Interviewer: A tryptophan on a helix marks this site on the target, an OmpR/PhoB-type domain-containing protein from Bacillota. The starting design is a 90-residue minibinder.

Target: MKELLARIRAMTRETTAGQDSILRVGNVRLNRATNELSSPDGSFHLTNKEFQMMEYLMSHPKHLISTERFMEKIWGFDSKAEINVVWVYISYLRKKLEALDADVQIKAARNAGYFLEVKA

Starting binder: SNEEKRRKKLRKKIRKIMREIAAIFQEIDIYNVVHEEEFKLIGEFLKFIEIFAENPNLSIEELKELIKKLKELKKRVKELLKEIKEEANQ

Predicted starting complex, target first:
């Protein structure tokens, strides 16, 4: 049932995803249909967790997203994860952004979370 | 049983050390740097997490060995944090 519903949602999303399938912040683009993060200098296909986190950051530029909120939204309420791994994916995304020569950066706020901003 | 109690205690200790390591990595994140040694240490940490999560029946000896490896990793991550802090104070 879940798998069939996920397939139906994916097909529906693709047929209506026109212009809305691309998020843009600074010189970076995220293709929601392909999970591809790109800039003029290249592209990466993001893993599922990397994509969900980057999408969340790019949908709310300059807004602090707490570590707890990332865990809840991406790993879910039912997760028995006793160890926060959000920082792992932040580190991976920072490396990809550096390789893309991105004009955006992911900043950490001590004991709070992360936000995306365009470099000055 | 006493063996079950020992395994439960060792598993609790492993989870505590893993949380401590994750906290140090989160402190490193504050400096907003890309550091190649960090990725090596992340890779080792994720391997230990995978071993722990995928092997619920580890022996007491294996659990103690995992604790030893995690403590060594924690020391190395602390050293990296110290290095990054010193560079930031320059």
């Amino acid at each position: 049932m879940k798998e069939l519903l996920a397939r139906i949602r994916a097909m529906t999303r693709e047929t209506t995803a026109g212009q809305d399938s691309i998020l843009r912040v600074g010189n970076v683009r995220l293709n929601r249909a392909t999970n591809e993060l790109s800039s003029p200098d290249g592209s990466f296909h993001l893993t599922n967790k990397e994509f969900q986190m980057m999408e969340y950051l790019m949908s709310h530029p300059k807004h602090l997203i707490s570590t707890e909120r990332f865990m809840e939204k991406i790993w879910g309420f039912d997760s028995k994860a006793e160890i926060n791994v959000v920082w792992v994916y932040i580190s991976y995304l920072r490396k990809k952004l550096e390789a893309l020569d991105a004009d955006v950066q992911i900043k950490a706020a001590r004991n709070a979370g992360y936000f995306l901003e365009v470099k000055a | 049983s006493n063996e079950e109690k020992r395994r439960k205690k060792l598993r609790k200790k492993i989870r505590k050390i893993m949380r401590e390591i994750a906290a140090i990595f989160q402190e490193i994140d504050i400096y907003n740097v890309v550091h190649e040694e960090e990725f090596k240490l992340i890779g080792e940490f994720l391997k230990f997490i995978e071993i722990f999560a995928e092997n619920p029946n580890l022996s007491i000896e294996e659990l103690k060995e995992l604790i030893k490896k995690l403590k060594e990793l924690k020391k190395r991550v602390k050293e990296l944090l110290k290095e990054i802090k010193e560079e930031a104070n320059q």

How do they meet?

Designer: Every structure and binding effect here is computed, not measured. The binder's first two helices surround that tryptophan, Trp87, and the loop between them lies by the target's Arg94. Each mutant is compared with the reference, the best design so far.

Interviewer: What do Gly43→Asp and Phe45→Leu do in the binder's second helix?

Designer: They are predicted to stabilize the complex, and this mutant becomes the reference. Leu45 rests against the target's Trp87 as phenylalanine did, while position 43 makes no steady contact before or after. Aspartate may support the helix better than flexible glycine, but the contacts explain little.

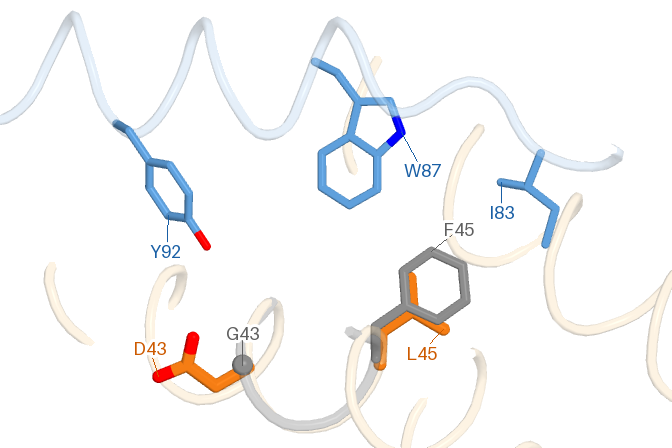
Phe45→Leu and Gly43→Asp near Ile83, Trp87 and Tyr92, with old side chains gray, new ones orange and target residues blue. Dashes in these pictures mark polar contacts in a single prediction; the discussion ignores those that don't recur across predictions.

Interviewer: And Ala22→Ser, Ile42→Phe and Glu83→Lys?

Designer: A large predicted loss, with no reliable pose, so the reference stays. Ala22, in the first helix, touched the target's Trp87, and Ile42 fitted against Trp87, Val88 and Tyr92. Added polarity or bulk may disturb that hydrophobic patch. The binder's Glu83, in the third helix, had no lasting contact.

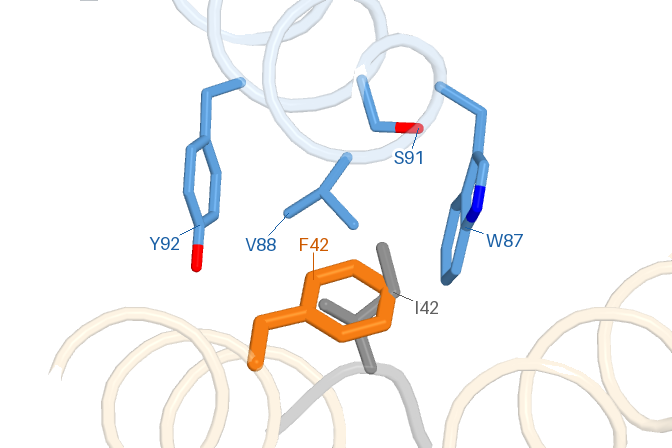
Ile42→Phe beside the target's Trp87, Val88, Ser91 and Tyr92.

Interviewer: What about Asn32→Asp and Val34→Phe in the binder's loop?

Designer: That mutant is far less likely to bind, by the model, and is dropped. Asn32 hydrogen-bonded to the target's Arg94 and Gln105, and Val34 lay against Arg94, Lys95 and Glu98. The new placement is uncertain, but aspartate lacks the amide's hydrogen-bond donor, and phenylalanine may be too large.

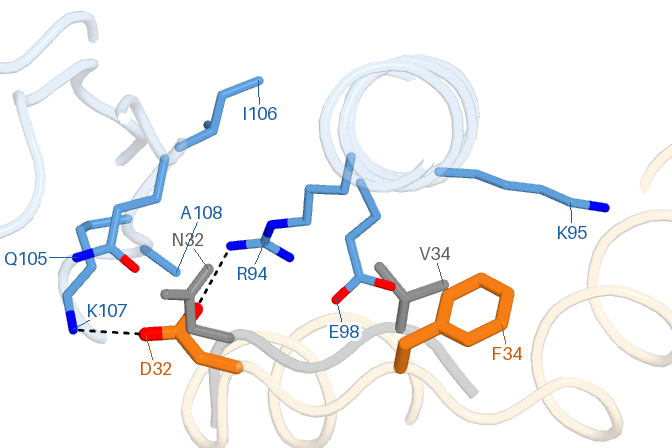
Asn32→Asp and Val34→Phe near the target's Arg94, Lys95, Glu98 and Gln105.

Interviewer: Take Glu27→Asp, Asp43→His and Leu45→Glu.

Designer: They are expected to reduce affinity sharply, leaving no trustworthy pose, and are not kept. Glu27, in the first helix, formed a salt bridge with the target's Arg110, which shorter aspartate might struggle to reach. Glu45 would put charge where leucine covered Trp87. Position 43 had no steady partner to lose.

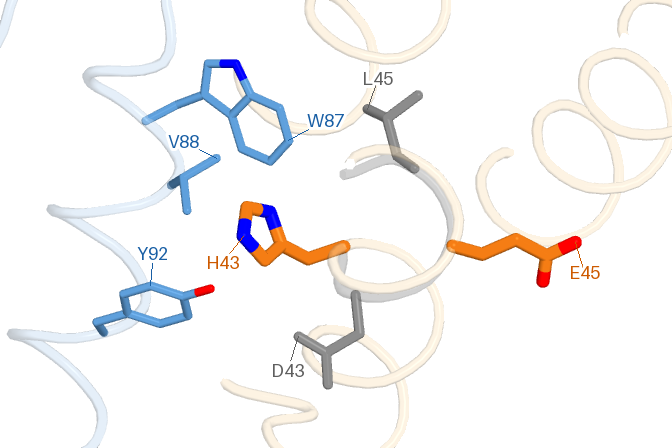
Asp43→His and Leu45→Glu laid onto the earlier design's pose, near the target's Trp87, Val88 and Tyr92.

Interviewer: How do Phe39→Ile and Leu46→Lys fare?

Designer: They are predicted to destabilize the complex, so the reference holds. In the second helix, Phe39 spanned the target's Ser91, Tyr92 and Lys95, whereas isoleucine misses Tyr92. Lys46 leaves leucine's partner, Val88, for Tyr92. The binder's Asp43 gains a hydrogen bond to Tyr92, apparently too little to offset the lost packing.

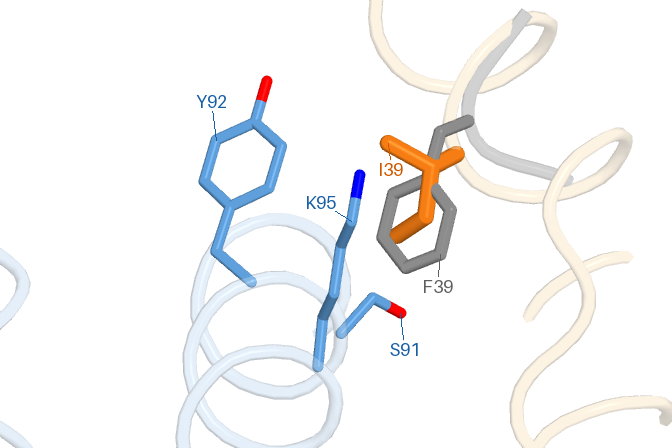
Phe39→Ile against the target's Ser91, Tyr92 and Lys95.

Interviewer: What happens with Ile30→Phe and Lys85→Glu?

Designer: The result is a predicted loss, and the pair is set aside. At the end of the first helix, Phe30 keeps isoleucine's contacts with the target's Ala108 and Arg110 and adds Ala109. Position 85, in the third helix, stays off the interface. These contacts don't account for the decline.

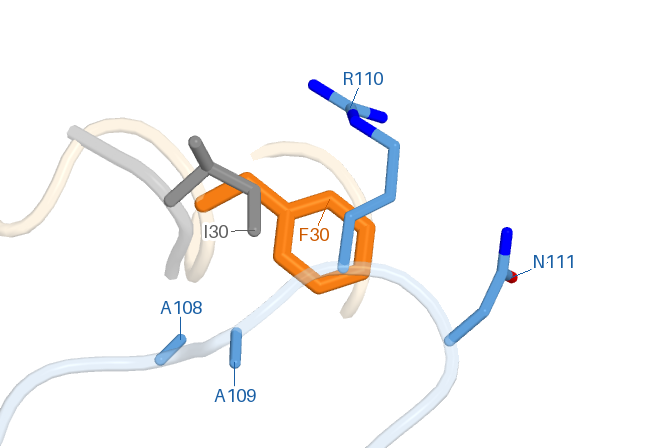
Ile30→Phe beside the target's Ala108, Ala109 and Arg110.

Interviewer: And Arg19→His, Asp29→Glu and Leu46→Gly?

Designer: Binding becomes much less likely, by the model, and the reference stands. In the first helix, Arg19 only grazed the target's Glu82 and Ile83, but Asp29 made a salt bridge with Arg94 and a hydrogen bond to Tyr114. Longer glutamate could upset that geometry, while glycine removes the side chain touching Val88. Without a dependable pose, both explanations are tentative.

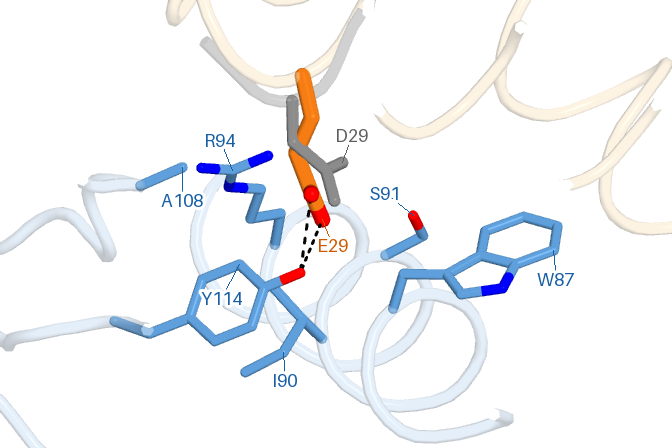
Asp29→Glu among the target's Trp87, Ile90, Ser91, Arg94 and Tyr114.

Interviewer: What about Asp29→Leu with Ile30→Phe?

Designer: Together they are expected to enhance affinity, giving a new reference. Leu29 gives up the salt bridge and the Tyr114 hydrogen bond but nestles among the target's Trp87, Ile90, Ser91, Arg94 and Tyr114, keeping its backbone hydrogen bond to Arg94. Phe30 again adds Ala109. The binder's Met18, Glu38 and Ile42 lose contacts with Ile83, Ser91 and Val88, respectively. I infer that the pocket prefers a hydrophobic occupant, though neither edit is isolated.

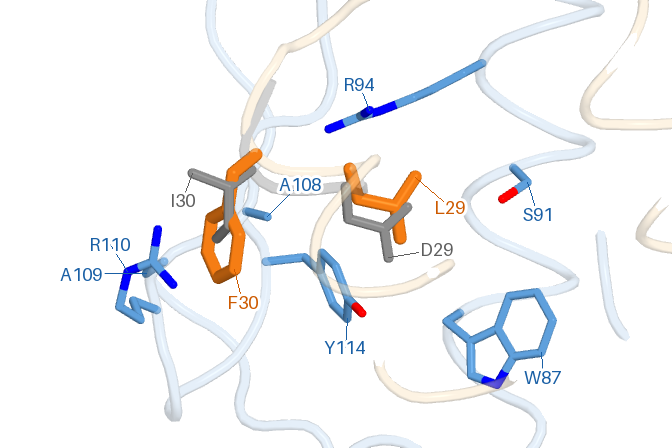
Asp29→Leu and Ile30→Phe near the target's Trp87, Arg94, Ala109, Arg110 and Tyr114.

Interviewer: Consider Leu29→Gln, Leu45→Phe and Glu54→Lys.

Designer: Predicted affinity falls, so none is kept. Gln29 hydrogen-bonds to the target's Ser91, Arg94, Tyr114 and Trp87 backbone, but packs less widely than leucine. Those bonds may not repay the cost of stripping water from an amide. Phe45 still meets Trp87, and position 54, farther along the second helix, has no steady contact either way.

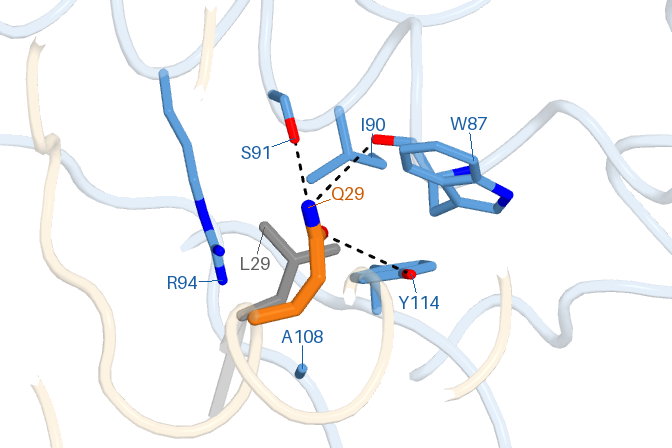
Leu29→Gln among the target's Trp87, Ile90, Ser91, Arg94 and Tyr114.

Interviewer: What do Ala22→Trp, Gln26→Phe and Phe39→Tyr do?

Designer: They are predicted to destabilize the complex severely and are discarded. Ala22 and Gln26 already touched the target's Trp87 from the first helix, so large rings may crowd it. Tyr39 adds a hydroxyl where phenylalanine met Ser91, Tyr92 and Lys95. No convincing pose emerges to show which matters.

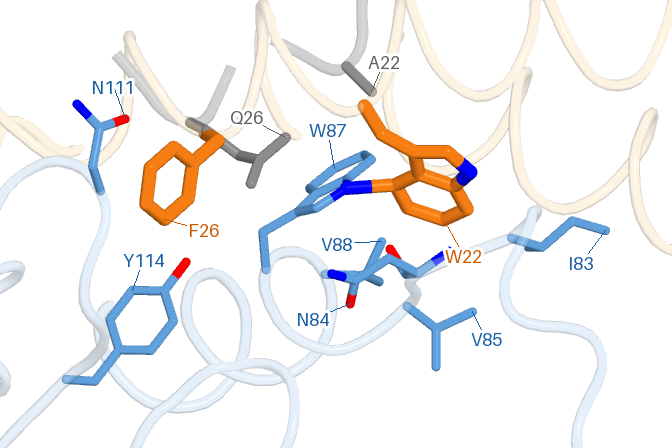
Ala22→Trp and Gln26→Phe near the target's Ile83, Asn84, Trp87 and Val88.

Interviewer: And Asn32→Trp with Phe39→Asp?

Designer: A steep predicted loss leaves the reference in place. Asn32 by now only brushed the target's Gln105 and Lys107, while tryptophan leans on Arg94 and Gln105, and the binder's Val34 loses Arg94. Asp39 forms a salt bridge with Lys95 but abandons Ser91 and Tyr92. An exposed charge pair is probably a poor substitute for aromatic packing.

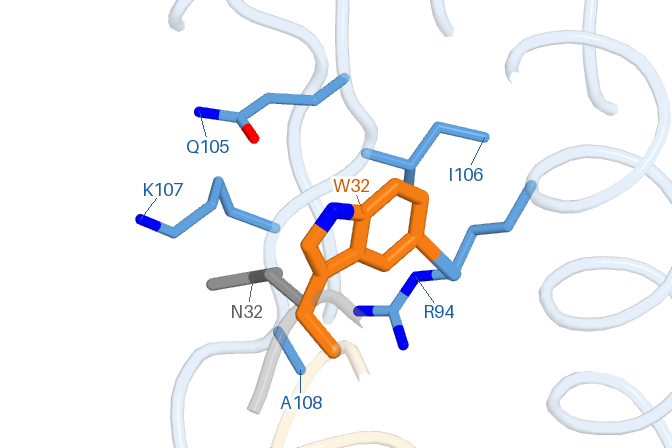
Asn32→Trp near the target's Arg94, Gln105 and Lys107.

Interviewer: How about Glu27→Met and Val34→Leu?

Designer: Affinity is expected to drop markedly, and neither carries forward. Uncharged Met27 loses the salt bridge to the target's Arg110 and finds no replacement. Leu34 retains valine's contacts with Arg94 and Glu98 but not Lys95. The missing salt bridge is a plausible cause, though leucine's shape may also suit the loop poorly.

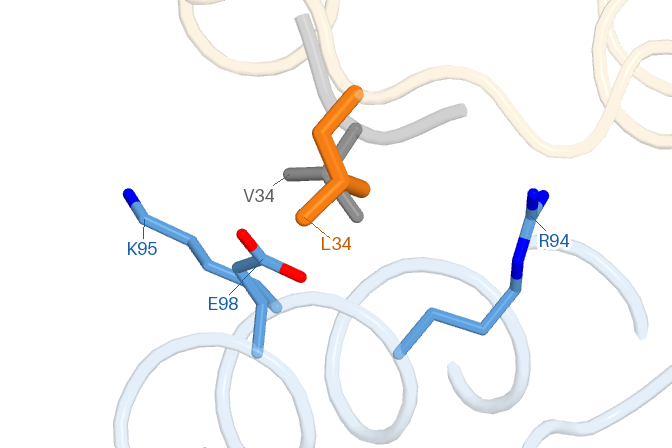
Val34→Leu beside the target's Arg94, Lys95 and Glu98.

Interviewer: Take Arg19→Ser, Leu29→Ile and Leu46→Phe.

Designer: This mutant is much less likely to bind, by the model, so the reference remains. Ser19 loses arginine's contact with the target's Ile83, while Phe46 keeps Val88. Ile29 still packs against Trp87 and Tyr114, but no longer Ile90, Ser91 or Arg94, and neighboring Phe30 loses Ala108 and Ala109. Branching close to the backbone may keep isoleucine from filling the pocket.

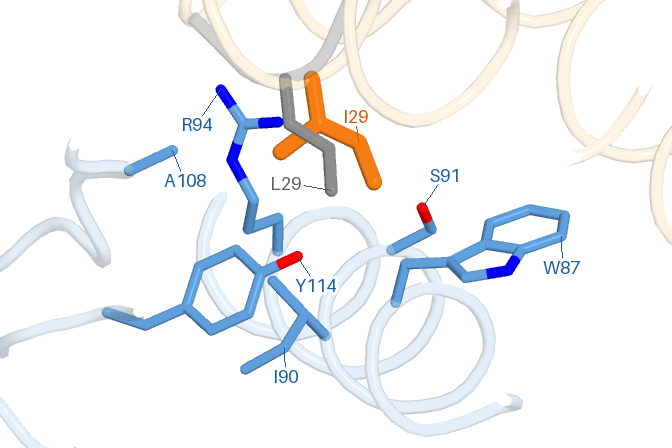
Leu29→Ile among the target's Trp87, Ile90, Ser91, Arg94 and Tyr114.

Interviewer: What follows from Glu38→Arg and Phe39→Leu?

Designer: Considerable predicted destabilization, without a credible pose, so both are dropped. Glu38, in the second helix, only skimmed the target's Ser91, and arginine would add positive charge toward a face carrying Arg94 and Lys95. Leucine may also fail to replace the ring that spanned Ser91, Tyr92 and Lys95.

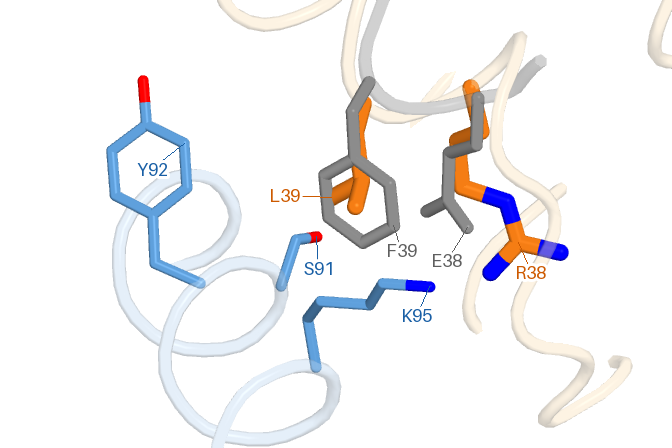
Phe39→Leu and Glu38→Arg near the target's Ser91, Tyr92 and Lys95.

Interviewer: And Arg15→Lys with Leu29→Gln?

Designer: They are expected to reduce affinity, and the reference is unchanged. Lys15, in the first helix, preserves arginine's salt bridge with the target's Glu82. Gln29 again trades some packing for hydrogen bonds, here to Ser91, Tyr114 and the Trp87 backbone. Both mutants carrying it decline, which suggests the pocket favors leucine.

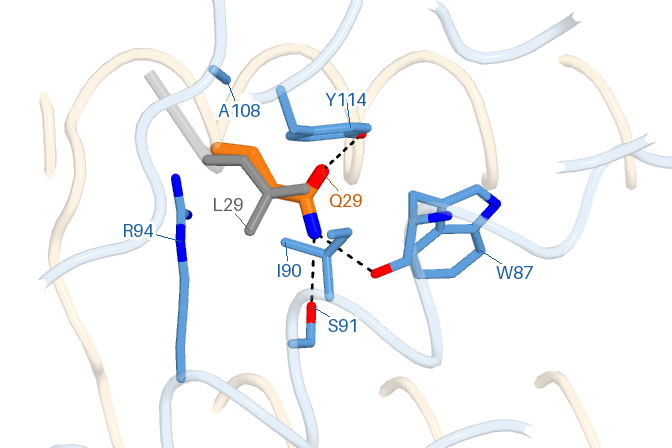
Leu29→Gln among the target's Trp87, Ile90, Ser91 and Tyr114.

Interviewer: What about Arg15→Leu, Val34→Ile and Ala53→Lys?

Designer: They bring a predicted gain and enter the reference. Leu15 swaps the salt bridge for packing against the target's Glu82. Ile34 touches Arg94 and Glu98 but loses Lys95, as leucine did, and position 53, in the second helix, stays clear of the target. Elsewhere, the binder's Met18 and Ile49 pick up Ile83, and Asp43 hydrogen-bonds to Tyr92. Better coverage of Ile83 may help, but no single edit can be credited.

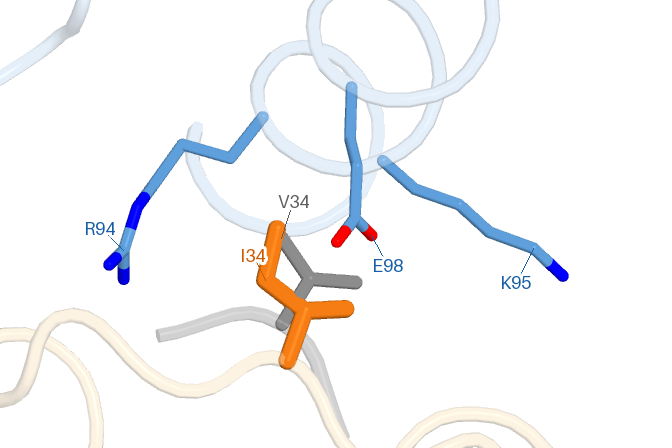
Val34→Ile beside the target's Arg94, Lys95 and Glu98.

Interviewer: Where does that leave the design?

Designer: That mutant is the best overall, with a confidently modelled interface and a large predicted gain over the start. It carries Arg15→Leu, Asp29→Leu, Ile30→Phe, Val34→Ile, Gly43→Asp, Phe45→Leu and Ala53→Lys.

Final binder: SNEEKRRKKLRKKILKIMREIAAIFQEILFYNVIHEEEFKLIDELLKFIEIFKENPNLSIEELKELIKKLKELKKRVKELLKEIKEEANQ

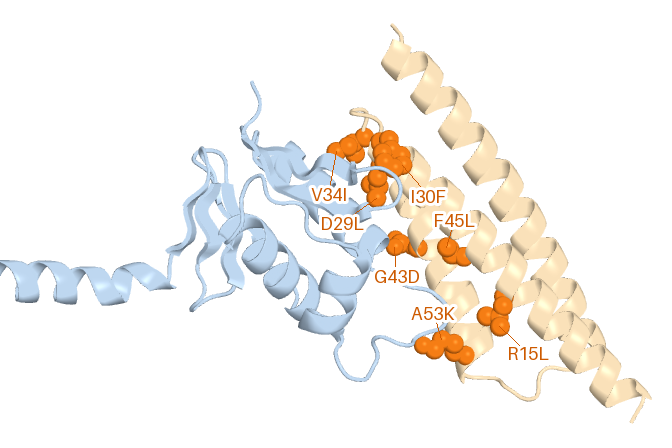
The whole final complex, target pale blue and binder pale orange, with side chains that differ from the start as orange spheres.

Interviewer: So what does this target want from a binder?

Designer: The predictions favor a close, mostly hydrophobic fit around the target's Trp87, supplied by the binder's Ala22, Phe25, Gln26, Ile42 and Leu45, with leucine at 29 filling the pocket beside Ile90 and Tyr114. They favor phenylalanine at 39 against Tyr92, leucine at 46 against Val88, and a compact branched residue such as isoleucine at 34. At the edges, Phe30 covers the target's Ala108 and Ala109, Met18 and Ile49 cover Ile83, and Glu27 and Arg19 pair with Arg110 and Glu82.

They argue against large rings at 22, 26, 34 or 42, charge at 39, 45 or 46, glutamine or isoleucine at 29, and giving up Glu27. Because the edits come in groups, these preferences remain inferences, but added hydrogen bonds and salt bridges repeatedly fail to make up for lost packing in the model.